The target is a DUF2249 domain-containing protein from Ramlibacter, and the sequence here may be just one domain of it. Its binding site combines two loops, one rich in proline and one carrying an exposed methionine, with neighboring helices that offer nonpolar and acidic side chains.

Target sequence: MPGRSADNTTSDHAGPPMTPETDRPCSPPDDGECPPPTRAAAEQWHDGQTVHIDVRGMVPPQPLVAILRLVRSMPPAQVVAHLDRDPVMLYPELAELGWEASPMPGDAGEVRLLLRRIP

The starting design is a minibinder of 85 residues: QSFKELLENFLNAMKSNYPPETVEVFSGIVKEALRRGGEKGFARELRRLVEEKKKEISSEQMKAQLSFVGESLARQAEKFVRENN

Modelled complex:
């Protein structure tokens, strides 16, 4: 029976003592009701000169932190942000940085914004 | 727009994005910062009181929320003072 770290990798807590095999942390009968996973980091990708950033599933204030970090650090020509809801608190922050936001059509349940530097 | 209206509008905007308990805690901090610093000292007192409050809070999520809104409002308050003097 592996004690701790017998798993030799990224494993969990003190191992799976293995007499009865209880090896399921989130046990099955309630699978349909497991909480949805949250996302710890934004997903980003390039499409030409546009950077896309998807912050859906992140817990506030992390969506705004991620977007603001992007526009500050190595600012692309424009950004398309994919969000779960209207980021009311983002707009003043963008304005202070010289950026504006415009709504775009998005998928169902998505708020999508085009962010561009104000000339 | 008056300084008190700036603060009230900020707190109202928070209600759509932040949990009610974060809004309540932050509202208390805002009132105390105004009491201690007035308009001109508000941003300094706000930043200080947010850092003090975070020492009493175990939730990393709430700490991050308070830090973000505290700095955002402090900057808006500094802008207000700069533009109205």
């Amino acid at each position: 029976m592996p004690g701790r770290s017998a798993d030799n990798t990224t494993s969990d807590h003190a191992g799976p003592p293995m007499t009865p095999e209880t090896d399921r942390p989130c046990s099955p009968p309630d699978d349909g009701e497991c909480p949805p996973p949250t996302r710890a980091a934004a997903e980003q990708w390039h499409d030409g000169q546009t950077v896309h950033i998807d912050v859906r599933g992140m817990v506030p204030p992390q969506p705004l932190v991620a977007i603001l970090r992007l526009v500050r650090s190595m600012p692309p020509a424009q950004v398309v942000a994919h969000l779960d809801r209207d980021p009311v608190m983002l707009y003043p922050e963008l304005a202070e940085l010289g950026w504006e936001a415009s709504p775009m059509p998005g998928d169902a349940g998505e708020v999508r914004l085009l962010l561009r530097r104000i000339p | 727009q008056s300084f008190k209206e700036l603060l009230e509008n900020f707190l109202n905007a928070m209600k759509s994005n932040y949990p009610p308990e974060t809004v309540e805690v932050f509202s208390g901090i805002v009132k105390e910062a105004l009491r201690r610093g007035g308009e001109k000292g508000f941003a300094r007192e706000l930043r200080r009181l947010v850092e003090e409050k975070k020492k009493e809070i175990s939730s990393e999520q709430m700490k991050a929320q308070l830090s973000f809104v505290g700095e955002s409002l402090a900057r808006q308050a500094e802008k207000f003072v700069r533009e109205n003097n």

All structures and outcomes described here are unverified predictions from a structural model, not measurements.

At the start, binder residues F10 and M14 in helix 1, with Y18 in the following loop, gather around target M89. Along helix 4, binder Q61, A64, Q65 and F68 meet the target between V59 and L68. Farther on, binder S72 and R75 pair with target E93, and binder K79 with target E96. Every replacement is made in the binder, on the best design so far.

The first candidate replaces S with W at position 16, in helix 1, and the predicted effect is unfavorable for binding. The serine only grazes target V88, and with tryptophan the model finds no reliable binding arrangement. A large ring may be hard to accommodate at this edge of the site.

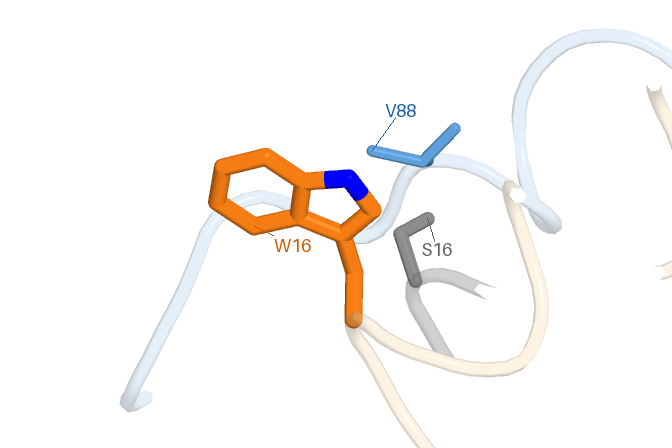
S to W at position 16 beside target V88, with the old side chain gray, the new one orange and target residues blue. These views use one predicted model apiece and draw its polar contacts as dashes; the text counts only contacts that most of the models share.

Once F to M at position 68 is made, the modelled interaction is undermined. From helix 4, the phenylalanine rests against target P61, L64, V65 and L68, whereas the methionine version has no convincing placement. Methionine is also nonpolar, but a flexible chain probably covers this patch less well than a flat ring.

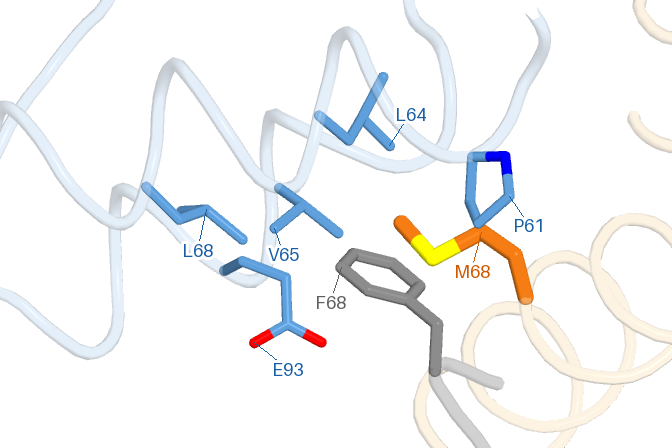
F to M at position 68, with target P61, L64, V65 and L68.

Following A to R at position 64 together with F to W at position 68, predicted binding is reduced. Both original helix 4 residues touch target P61, and the new complex cannot be modelled with confidence. A charge beside nonpolar surface or an oversized ring could be responsible, but this candidate cannot separate them.

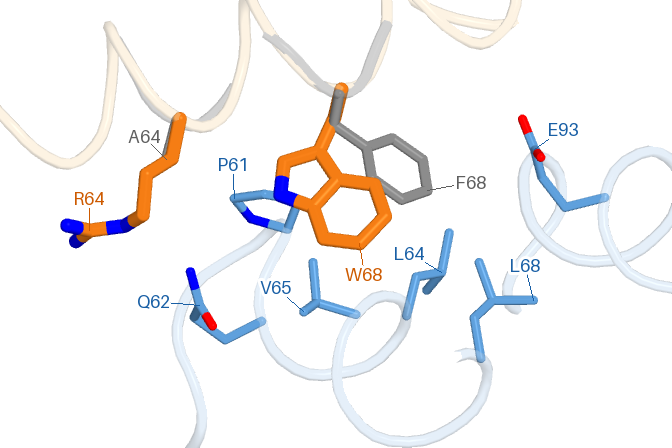
A to R at position 64 and F to W at position 68, overlaid on the earlier pose near target P61, L64 and V65.

For Q to N at position 65, in helix 4, the expected effect on binding is unfavorable. The glutamine hydrogen-bonds to the backbone of target P60, and the asparagine version finds no dependable fit. It keeps the amide but is one carbon shorter, so it may fall short of that backbone.

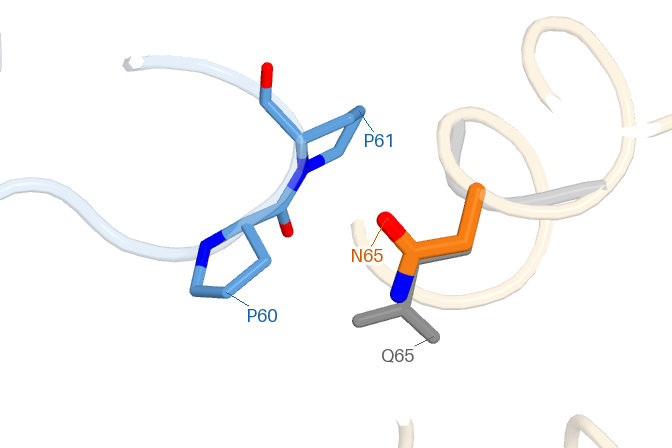
Q to N at position 65, overlaid on the earlier pose near target P60 and P61.

With F to L at position 68, the computed interaction is weakened. The ring's contacts with target P61, L64, V65 and L68 give way to an uncertain placement of the binder. As with methionine, nonpolar character alone seems insufficient here.

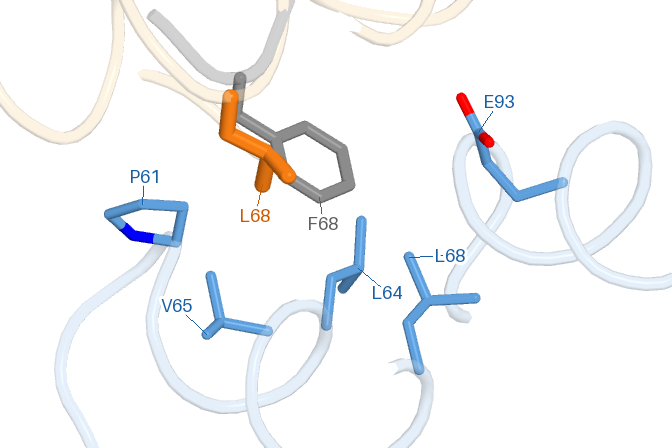
F to L at position 68, with target P61, L64, V65 and L68.

Following N to Q at position 17 and A to F at position 64, predicted binding is greatly enhanced. In helix 1, the asparagine only skims the target, while the longer glutamine hydrogen-bonds to the backbone of target D86 and lies against V88 and M89. In helix 4, the new phenylalanine keeps alanine's contact with target P61 and also reaches V65. Binder A13 now meets target M89, though binder F68 loses target L68.

Extra reach and added nonpolar cover are both plausible causes, and neither replacement can take sole credit. Both are carried forward in the new best design so far.

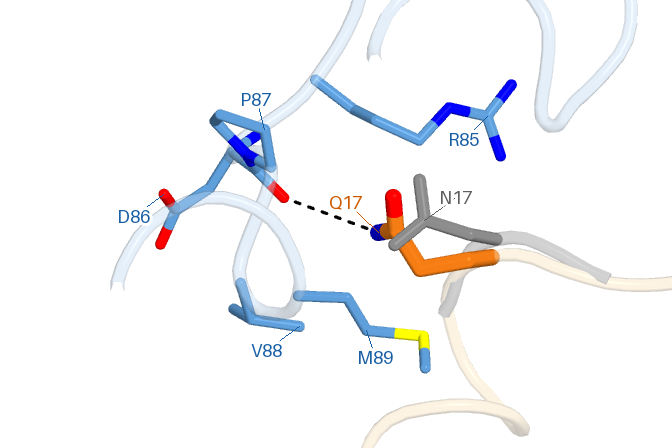
N to Q at position 17, with the old binder overlaid on the new pose beside target D86, V88 and M89.

The next candidate pairs Q to N at position 17 with L to M at position 73, and its predicted effect is unfavorable. Asparagine still touches target M89 but gives up V88 and the D86 hydrogen bond, and binder A13 loses M89. Position 73, in helix 4, makes no lasting contact in either form. The shorter amide is therefore the likelier cause, although it is not tested alone.

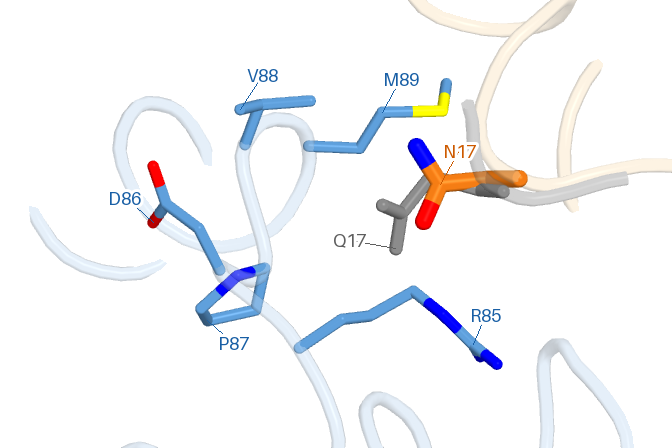
Q to N at position 17, with target D86, V88 and M89.

Once F to M at position 10 is made, the modelled interaction is severely undermined. This helix 1 ring sits against target M89, and without it no trustworthy complex emerges. Aromatic rings associate well with methionine sulfur, which may explain why another methionine is a poor substitute.

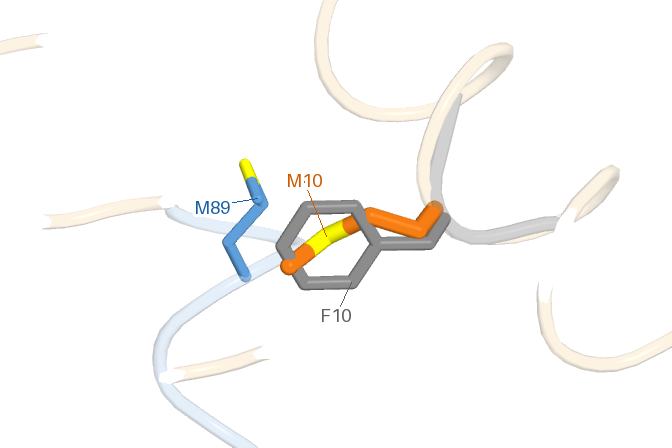
F to M at position 10, overlaid on the earlier pose beside target M89.

Following K to Q at position 79, predicted binding is essentially unaltered. The helix 4 lysine lies along target E96 and forms a salt bridge with it, while glutamine makes no persistent contact. That charge pair apparently adds little, as is common for salt bridges exposed to water. The lysine stays.

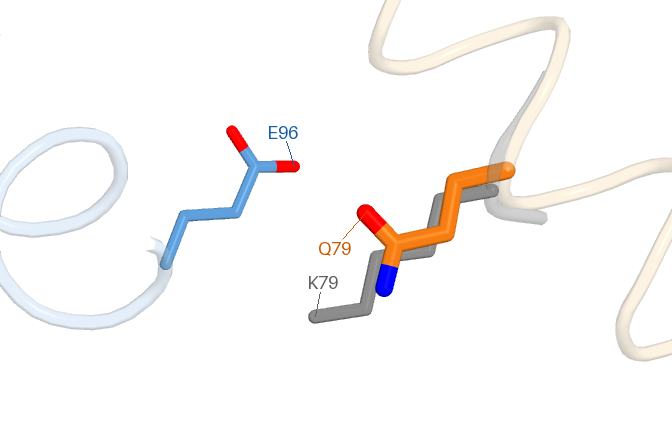
K to Q at position 79, with target E96.

For S to M at position 72, in helix 4, the computed effect is favorable for binding. Serine's hydrogen bond to target E93 is exchanged for methionine lying against the same residue. Glutamate has a nonpolar stem beneath its charge, and covering it may be worth more than the small polar contact. The methionine is carried forward.

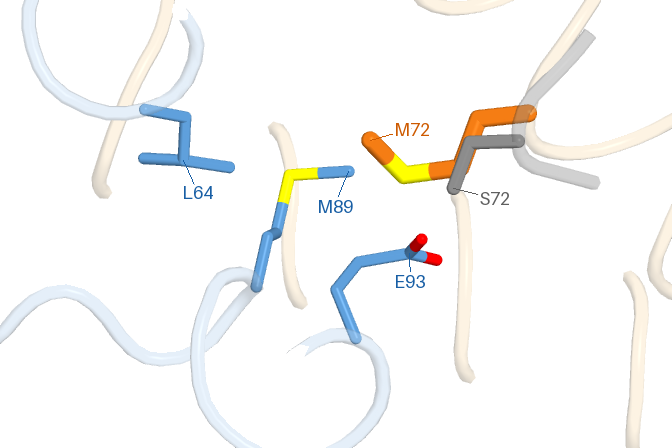
S to M at position 72, with target L64, M89 and E93.

Once K to M at position 54 and Q to E at position 61 are made, the predicted interaction is largely preserved. Position 54, in helix 3, has no regular contact before or after. At position 61, glutamate leans on target V59 just as the similarly shaped glutamine does, suggesting that the contact tolerates a charge. Neither replacement is kept.

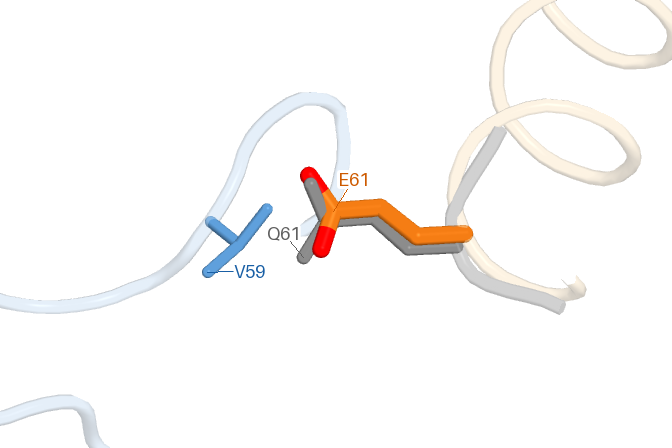
Q to E at position 61, with target V59.

Following F to I at position 68, modelled binding is reduced. Isoleucine retains target P61 but loses L64 and V65, probably because its compact, branched shape cannot span the patch. Binder M72 picks up target L64, evidently without making up the difference, and binder A13 loses target M89.

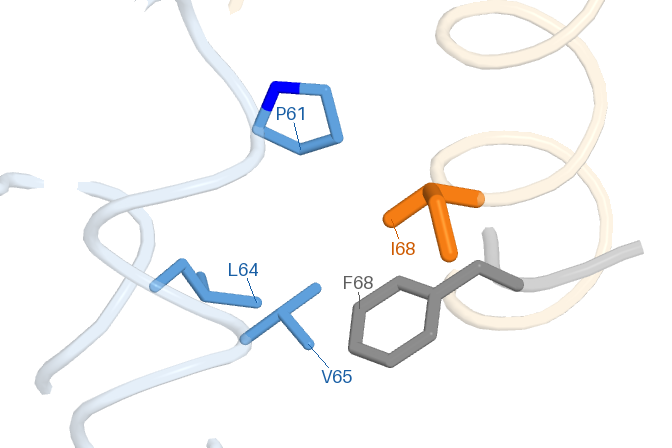
F to I at position 68, with target P61, L64 and V65.

With Q to R at position 76, in helix 4, the expected effect on binding is favorable. Glutamine hardly reaches target E93. Arginine forms a salt bridge with it, rests against target P92 and hydrogen-bonds to the backbone of target M89, although binder A13 loses its M89 contact. A long side chain with a positive, hydrogen-donating tip seems well matched to this acidic corner, and it joins the best design so far.

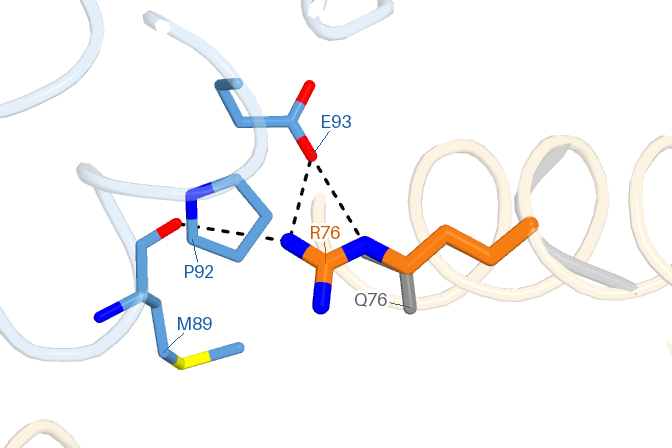
Q to R at position 76, with the old binder overlaid on the new pose near target M89, P92 and E93.

Once M to Q at position 72 is made, the computed interaction stays about the same. Glutamine also lies against target E93 and adds a hydrogen bond to it. Binder A13 regains target M89 and binder R75 pairs with target E96, while binder R76 loses its backbone hydrogen bond and binder K79 lets go of E96. Taken with the serine result, this suggests that length matters more here than polarity. Methionine is retained.

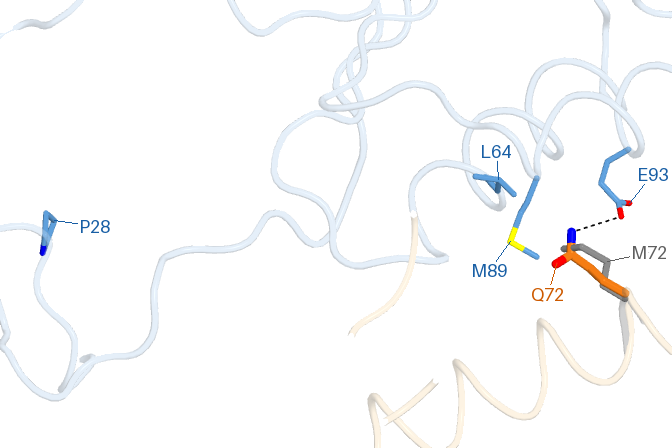
M to Q at position 72, with target L64, M89 and E93.

Following F to K at position 68, predicted binding is sharply reduced. Lysine touches target P61 but not L64 or V65, and binder K79 no longer lies along target E96. Losing the ring while bringing a charge to a nonpolar patch probably explains why this costs more than isoleucine does.

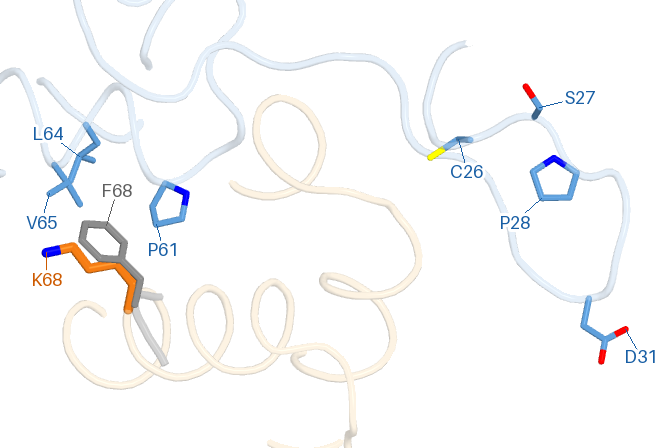
F to K at position 68, with target P61, L64 and V65.

For Y to I at position 18, in the loop after helix 1, the modelled effect is strongly unfavorable. Tyrosine spans target P60, P61 and M89, whereas isoleucine merely brushes P61 and M89. Binder Q17 gains hydrogen bonds to the backbone of target V88 and M89, and binder F64 regains target V65. Even so, these appear not to compensate for a ring that bridges both target loops.

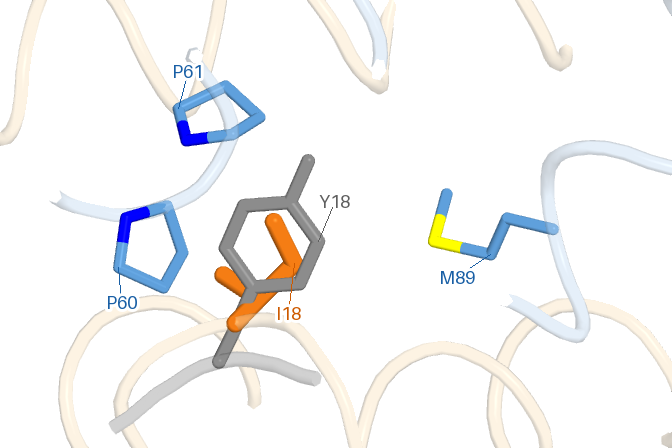
Y to I at position 18, with target P60, P61 and M89.

The best design overall carries N to Q at position 17, A to F at position 64, S to M at position 72 and Q to R at position 76. Its interface is modelled with confidence, and it is predicted to bind far better than the starting design.

Final sequence: QSFKELLENFLNAMKSQYPPETVEVFSGIVKEALRRGGEKGFARELRRLVEEKKKEISSEQMKFQLSFVGEMLARRAEKFVRENN

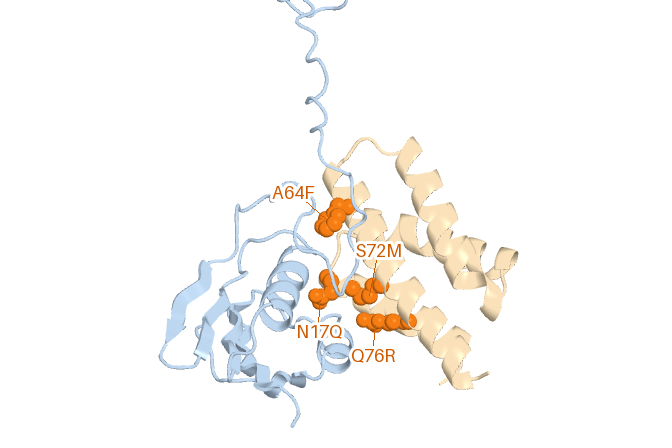
The final complex, with the target pale blue, the binder pale orange and side chains that differ from the start as orange spheres.

The predictions favor a binder built around aromatic rings: F10 against target M89, Y18 between that methionine and target P60 and P61, and F68 across target P61, L64 and V65. They favor glutamine at binder positions 17 and 65, long enough to reach the backbone of target D86 and P60 respectively, and phenylalanine at position 64, though Q17 and F64 show their benefit only as a pair. Beside target E93, they prefer a long side chain such as methionine or glutamine at binder position 72 and arginine at position 76. Binder positions 61 and 79 appear more forgiving.

The changes to avoid, on these predictions, are swapping the central rings for aliphatic chains, placing a charge at position 68, shortening the glutamines at positions 17 and 65, and adding tryptophan at position 16.